Antibody variants against a plant Ptta/En/Spm transposase

The target is a plant Ptta/En/Spm transposase from Mesangiospermae: MFANEIGFTIRNHAPLNVKKWKEVKPEDRTSLIKRITTKYDIDMSLSWVKRYVNKSFGTVFANFRYKLKKHFEQFSTKEEALENKHKDVKTEEEWAFLCTYFFSEDFQVRTRLFVYSFYFCYSCFSNTTLILLIISTFQFAF

The starting Fv, numbered sequentially along each chain, is: VH: QVQLVQSGAEVKKPGASVKVSCKAFGYTFTDYYMHWVRQAPGQGLEWVGWIRISKGTIWYAQKFQGRVTMTRDTSISTAYMELSRLRSDDTAVYYCARGLGNGYFTIGSWGQGTMVTVSS VL: DIQMTQSPSSVSASVGDRVTIACQASQYIDTDLNWYQQRPGKAPQLLIYAASTLESGVPSRFSGSGSGTDFTLTINSLQPEDFATYYCQQSFIVRPTFGGGTKLEIK

In silico complex, binder last:
């Protein structure tokens, strides 16, 4: 399936020494997207297709990083986490970046925005608006 | 107050093994990492590996994989490093050193060093 | 693994001088950079950790700065006991590595 192929591509080829998808270098994002678009013959000349594909990568990237954050949380110290690199992270260097990021104040701020988006939209009448806000703040953190 | 006392100098022939001991005093031995670092004569410091004393978790520098073994005996607060298949370029002072507080790969207190000479 | 490059490899200076020593990581290490002093014939001693935090008992003439990949150790008003070799070390990844060292010689 298309989403599973994005997941495979991200796990095997995406650089993880960044804070979020938009911080992956443009040439690296283009290379990752091209792996999928050539396989599925996707017409990237259409602006809505280009936006949808990029959003799909962003979502899958964030979900993968959330899974990595959950692994990080099993450990009581940063060093303990560093001893126990997640199997889907290729290098100790990428894992150390992720652990440093997950421990950082910057990450704490971003995750508070994610949590607050859920609380802030409690008074909203639209479930779609709440879902989009939650996804947006999630992708900002991850 | 922290003190790390290492075993005495060793002279070995190529192909032999050496086991250096490091006895810890003045702190809770199981709360810290123990690093091993070597220094060839006139050369810089080279990290060999660490052992997490509480759980026995070990990480070696890639250069030493397959030749080095780090162990500990918590009943006598002693860490060990054994290096096998010795070569002349293994001639160095070998230091044990305690990590800086729980949860840091920063090296804090150092032992006095153990000279290991490998000569034919 | 992360390679640490120190410069210069040696420096000669007089008592009272200000000396700076550079350390560069081959990749990002945040502020997980430590400095060690080794006097001739002695074991190394921790001087600075977390790039800029002085270890207890270290004179205030020592200071460290930097983040990311570029770091410096500064000694203000050099004293005779500062004649030593200085090493940087990254503690960012599970395998820490040392720089090649900088030998500080007193004229």

All structures and binding effects here come from computation, not measurement.

1. Under VL p.Phe92Ser, predicted affinity for the target goes down. In the starting design, this CDR-L3 phenylalanine rests against Ala96 and Phe97 on a target helix. Serine is small and polar, so it probably leaves that hydrophobic patch uncovered, although the variant cannot be placed reliably enough to check. The starting design remains the incumbent.

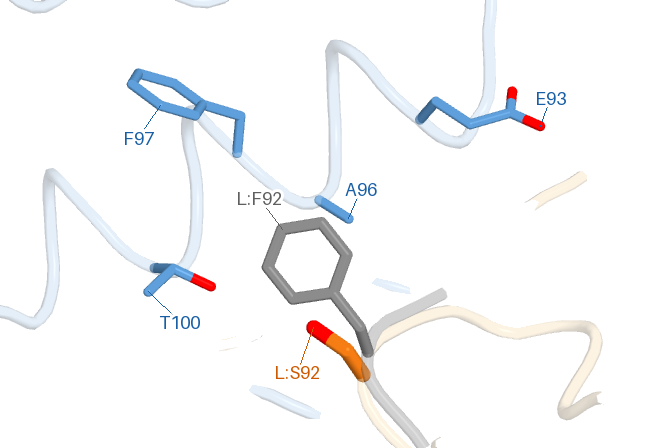
VL p.Phe92Ser beside target Glu93, Ala96, Phe97 and Thr100, with the old side chain gray, the new one orange and target residues blue. In every panel, a dashed line is a polar contact in that particular model; the discussion ignores those that don't recur across predictions.

2. With VH p.Tyr104Pro/p.Phe105Tyr applied, binding is expected to be reduced. In the incumbent's CDR-H3, Tyr104 only grazes target Glu79, while VH Phe105 lies against target Glu79 and Leu82. Proline restricts the backbone and tyrosine adds a hydroxyl that needs a partner, but without a dependable pose neither can be singled out. Both changes are dropped.

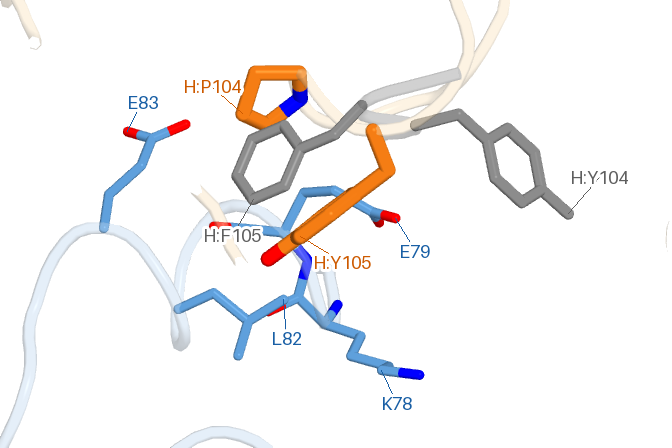
VH p.Tyr104Pro/p.Phe105Tyr laid onto the earlier design's pose, with target Lys78, Glu79, Leu82 and Glu83.

3. Modelled engagement of the target by the VH p.Gly103His/VL p.Ile93Thr variant intensifies. VH position 103 just brushes target Glu79 before and after, and VL position 93 stays against target Glu93. Elsewhere, VH Trp59 gains contact with target Glu83. Threonine may suit an acidic neighbour better than isoleucine does, but this round cannot separate the two changes. Both carry forward in the new incumbent.

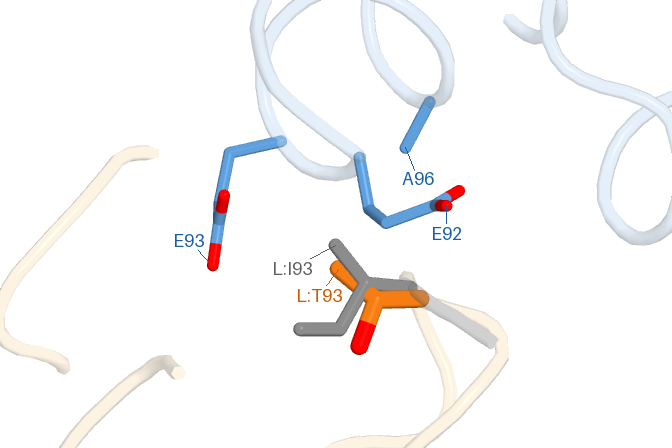
VL p.Ile93Thr with target Glu92, Glu93 and Ala96.

4. Under VH p.Trp50Tyr/VL p.Arg95Lys, computed affinity falls. VH Trp50 in CDR-H2 leans on target Glu83, whereas the smaller tyrosine finds no lasting contact. VL Arg95 skims target Glu92, but its lysine replacement meets target Tyr116, with the antibody in a different pose. The broad indole may help hold the original arrangement, though either change could be responsible. The incumbent stays.

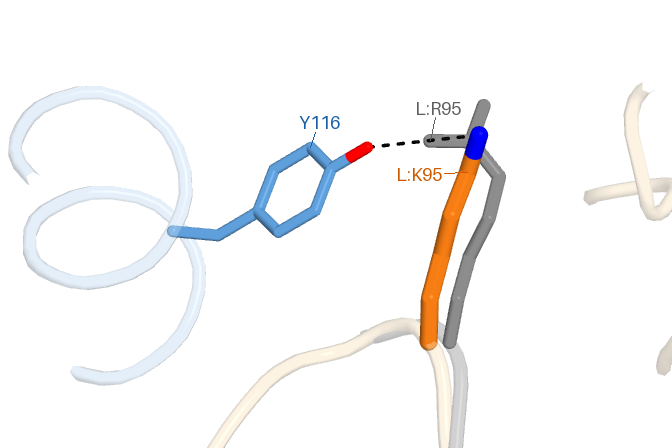
VL p.Arg95Lys near target Tyr116, with the old binder laid onto the new pose.

5. With VH p.Phe105Tyr/VL p.Phe92Tyr applied, predicted binding is sharply reduced. In the incumbent, VH Phe105 covers target Glu79 and Leu82, and VL Phe92 covers target Ala96, Phe97 and Thr100. Each ring gains only a hydroxyl, but burying one without a hydrogen bond is costly. That could apply at either site, and the variant's placement is too uncertain to tell. Neither change is kept.

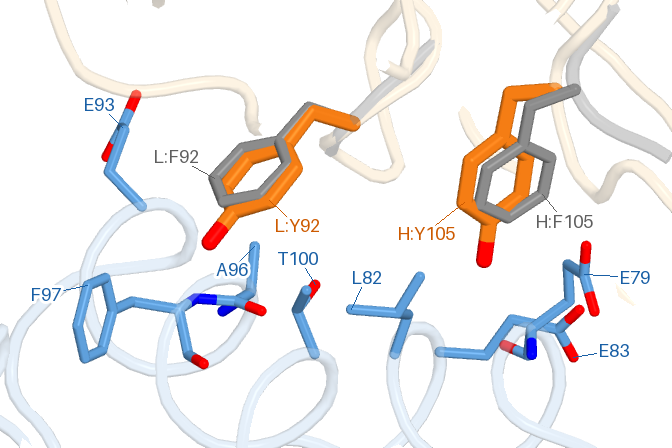
VH p.Phe105Tyr/VL p.Phe92Tyr laid onto the earlier design's pose, with target residues including Glu79, Leu82, Ala96 and Phe97.

6. Engagement by the VH p.Trp50Tyr/VL p.Phe92Val variant is predicted to wane steeply. The changes remove the indole beside target Glu83 and the phenyl ring over target Ala96, Phe97 and Thr100, and no convincing pose emerges. Valine is hydrophobic but may be too short to span that patch, though its effect is entangled with the VH change. The incumbent stands.

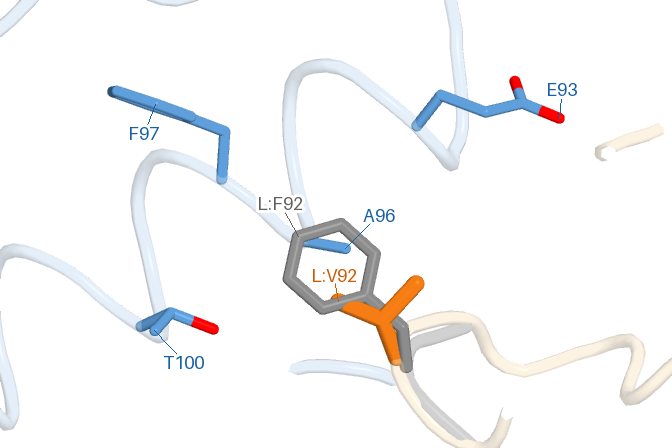
VL p.Phe92Val laid onto the earlier design's pose, with target Glu93, Ala96, Phe97 and Thr100.

7. Under VH p.Tyr104Pro alone, modelled affinity goes down. The incumbent's tyrosine sits against target Glu79, while the proline meets target Gln108 in a different binding arrangement. In this sequence context, losing the ring or constraining CDR-H3 seems to disfavor the original fit. The change is set aside.

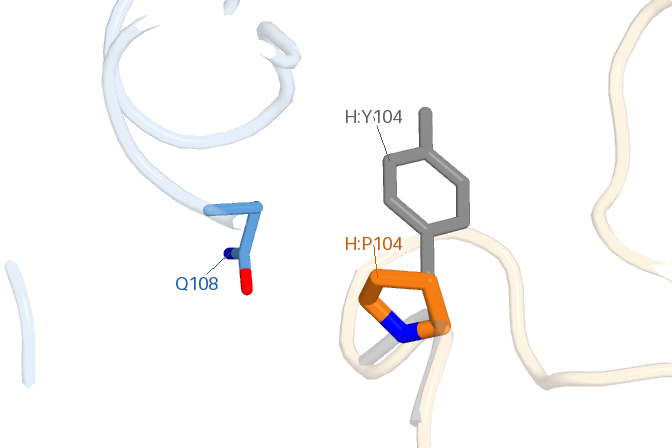
VH p.Tyr104Pro near target Gln108, with the old binder laid onto the new pose.

8. With VL p.Gln27Tyr applied, binding is expected to be enhanced. The CDR-L1 glutamine contacts target Glu93. Tyrosine keeps that contact and also reaches Asn17 in a target loop. Its broad ring plausibly bridges helix and loop, with a hydroxyl that suits the polar surroundings. This variant becomes the incumbent.

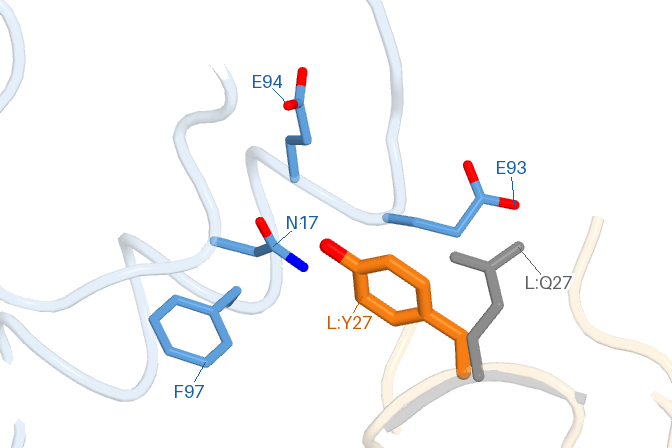
VL p.Gln27Tyr with target Asn17, Glu93, Glu94 and Phe97.

9. Computed engagement by the VH p.Phe105Tyr/VL p.Tyr27Gln variant wanes greatly. The VL change undoes round 8, removing the ring that reaches target Asn17, while the VH change adds a hydroxyl near target Glu79 and Leu82. Both may contribute, but there is no trustworthy pose from which to read new contacts. The incumbent is unchanged.

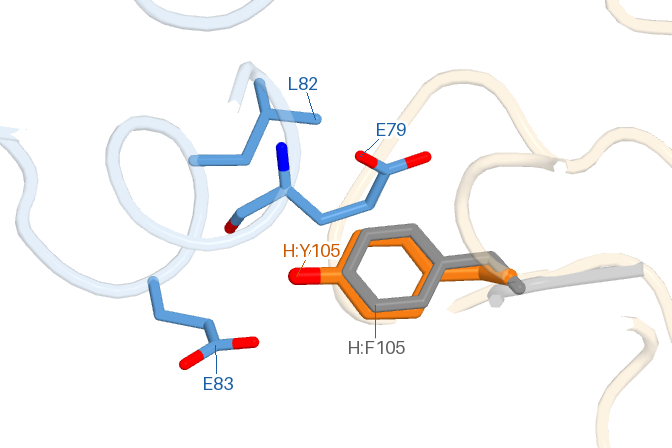
VH p.Phe105Tyr laid onto the earlier design's pose, with target Glu79, Leu82 and Glu83.

10. Under VH p.Trp59Arg, predicted affinity holds about steady. The CDR-H2 tryptophan lies against target Glu83 and Glu92. Arginine instead donates a hydrogen bond to the backbone of target Glu83, and VL Tyr27 gains one to target Asn17. These polar contacts appear to offset the lost packing, with no salt bridge from the new charge. The incumbent keeps its tryptophan.

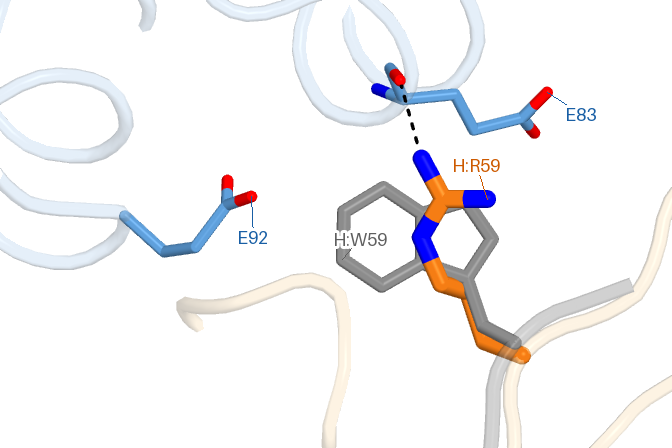
VH p.Trp59Arg with target Glu83 and Glu92.

11. With VH p.Trp59Arg/VL p.Tyr27Gln applied, modelled binding is reduced. VH Arg59 again bonds to the backbone of target Glu83, but VL Gln27 touches target Glu93 without reaching Asn17, and VL Val94 loses contact with target Glu83. Since the arginine alone is roughly neutral, the loss points to the missing VL Tyr27. Neither change carries forward.

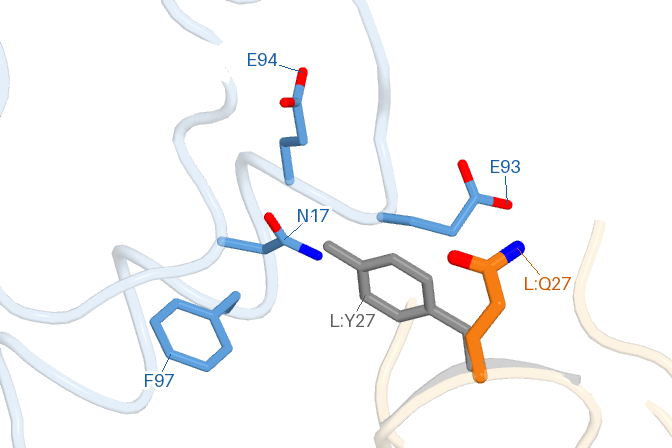
VL p.Tyr27Gln with target Asn17, Glu93, Glu94 and Phe97.

12. Engagement by the VH p.Arg52Gln/VL p.Asp30Asn variant is expected to persist essentially unchanged. VH Arg52 in CDR-H2 forms salt bridges with target Glu80 and Glu83, whereas glutamine hardly reaches Glu80. VL position 30 in CDR-L1 rests on target Thr100 either way. The contacts do not explain why losing the bridges costs so little. They may be worth little in water, or removing the VL negative charge may compensate near an acidic target. The incumbent stays.

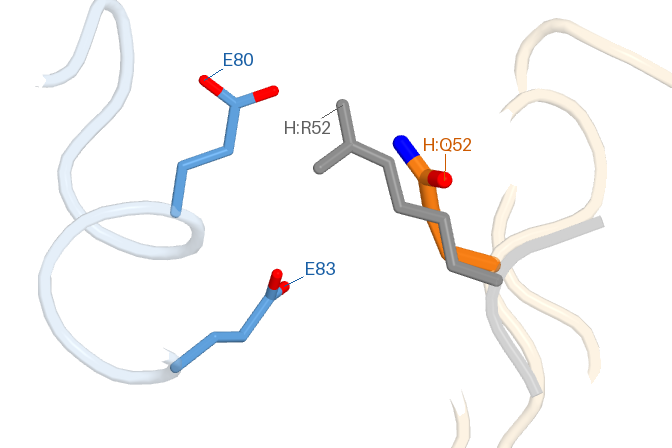
VH p.Arg52Gln with target Glu80 and Glu83.

13. Under VH p.Tyr104Pro/p.Phe105Tyr, computed affinity goes up. VH Pro104 takes over the contact with target Glu79, while VH Tyr105 leaves that residue, stays on target Leu82 and hydrogen bonds to target Glu83. VL Tyr27 also reaches target Glu94, although the salt bridges from VH Arg52 to target Glu83 and from VL Asp32 to target Lys78 disappear. The same pair loses in round 2, before VH His103, VL Thr93 and VL Tyr27 are present, so background matters. Perhaps proline here shapes the loop so that the hydroxyl finds its partner. Both changes join the incumbent.

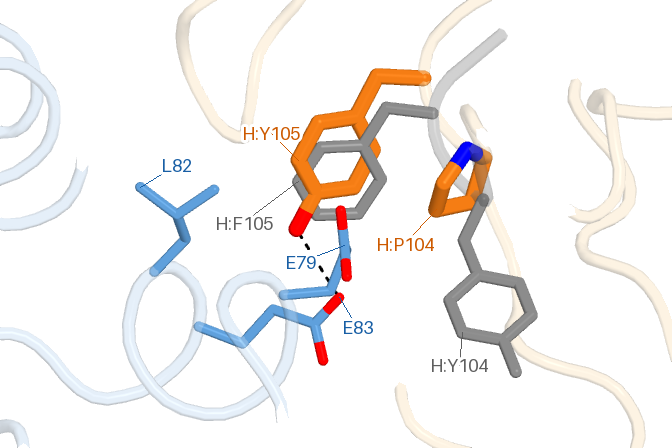
VH p.Tyr104Pro/p.Phe105Tyr with target Glu79, Leu82 and Glu83.

14. With VH p.Thr57Val/VL p.Phe92Tyr applied, predicted binding is greatly reduced. VH Thr57 in CDR-H2 only skirts target Glu83, while VL Phe92 sits on target Ala96, Phe97 and Thr100. Neither replacement holds a stable contact, the pose shifts, and VL Tyr27 loses target Glu94. A poorly tolerated hydroxyl at VL position 92 is the likelier cause, consistent with round 5, but it is not isolated. Both changes are dropped.

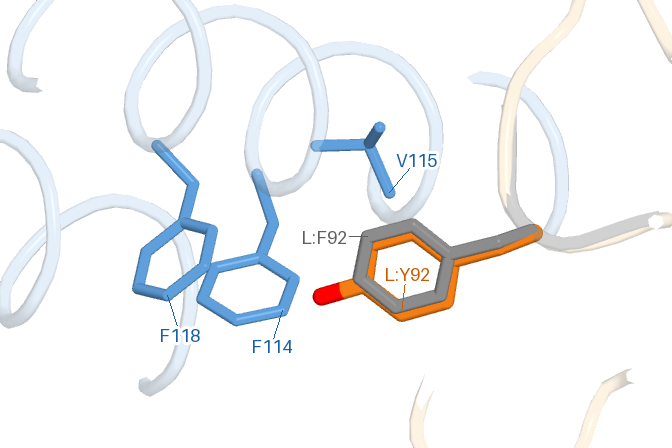
VL p.Phe92Tyr with target Phe114, Val115 and Phe118, the old binder laid onto the new pose.

15. Modelled engagement by the VH p.Asn102Gly variant wanes sharply. This CDR-H3 asparagine has no persistent target contact, and glycine merely brushes target Glu79. Yet the pose shifts and VH Tyr105 comes off target Leu82. The effect is probably indirect, with flexible glycine loosening a loop shape that asparagine supports. The incumbent stands.

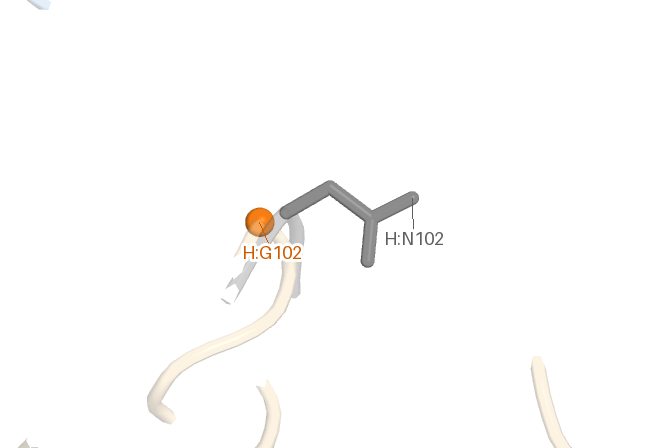
VH p.Asn102Gly, with no target residue close enough to be drawn.

The best design overall is the round 13 incumbent, carrying VH p.Gly103His/p.Tyr104Pro/p.Phe105Tyr and VL p.Gln27Tyr/p.Ile93Thr. It is predicted to bind far better than the start, with moderate confidence in the modelled interface.

Its sequence is: VH: QVQLVQSGAEVKKPGASVKVSCKAFGYTFTDYYMHWVRQAPGQGLEWVGWIRISKGTIWYAQKFQGRVTMTRDTSISTAYMELSRLRSDDTAVYYCARGLGNHPYTIGSWGQGTMVTVSS VL: DIQMTQSPSSVSASVGDRVTIACQASYYIDTDLNWYQQRPGKAPQLLIYAASTLESGVPSRFSGSGSGTDFTLTINSLQPEDFATYYCQQSFTVRPTFGGGTKLEIK

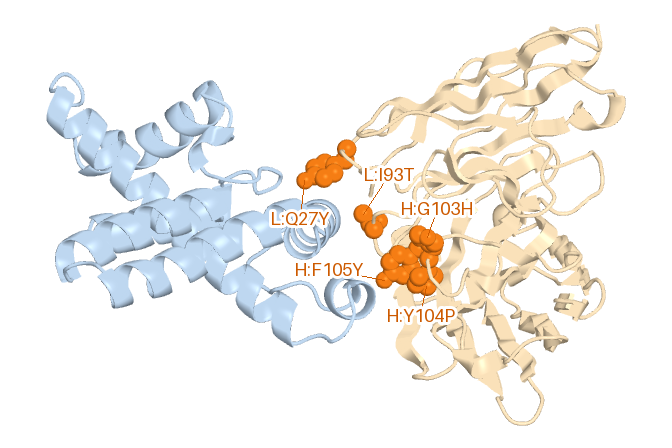
The whole final complex, with the target pale blue, the binder pale orange and side chains that differ from the start as orange spheres.

The predictions favor a binder that covers the hydrophobic spots on two glutamate-rich helical stretches of the target and offers hydrogen bonds around them. On the stretch from target Glu92 to Thr100, they favor a plain phenyl ring at VL position 92, since every variant with serine, valine or tyrosine there loses, though only serine is tested alone. VL Tyr27 supplies a polar aromatic spanning target Asn17, Glu93 and Glu94. In support, VL Tyr28 lies on target Phe97, and VL Asp1, Ile2 and Thr93 gather around target Glu93.

On the stretch from target Glu79 to Glu83, they favor VH Pro104 and Tyr105 as a pair in the final background, with VH Asn102 retained. The aromatic VH Tyr33, Trp50 and Trp59 surround target Glu83, VL Val94 offers target Leu82 a small hydrophobic partner, and VH Arg52 and Lys55 pair with target Glu80. Positive charge looks less decisive than the acidic surface suggests, since arginine at VH position 59 brings no predicted gain and the best design gives up salt bridges.

The predictions argue against replacing VL Phe92, returning VL Tyr27 to glutamine, putting glycine at VH position 102 or introducing only half of the CDR-H3 pair. Shrinking VH Trp50 also looks risky, though that evidence comes only from combined changes.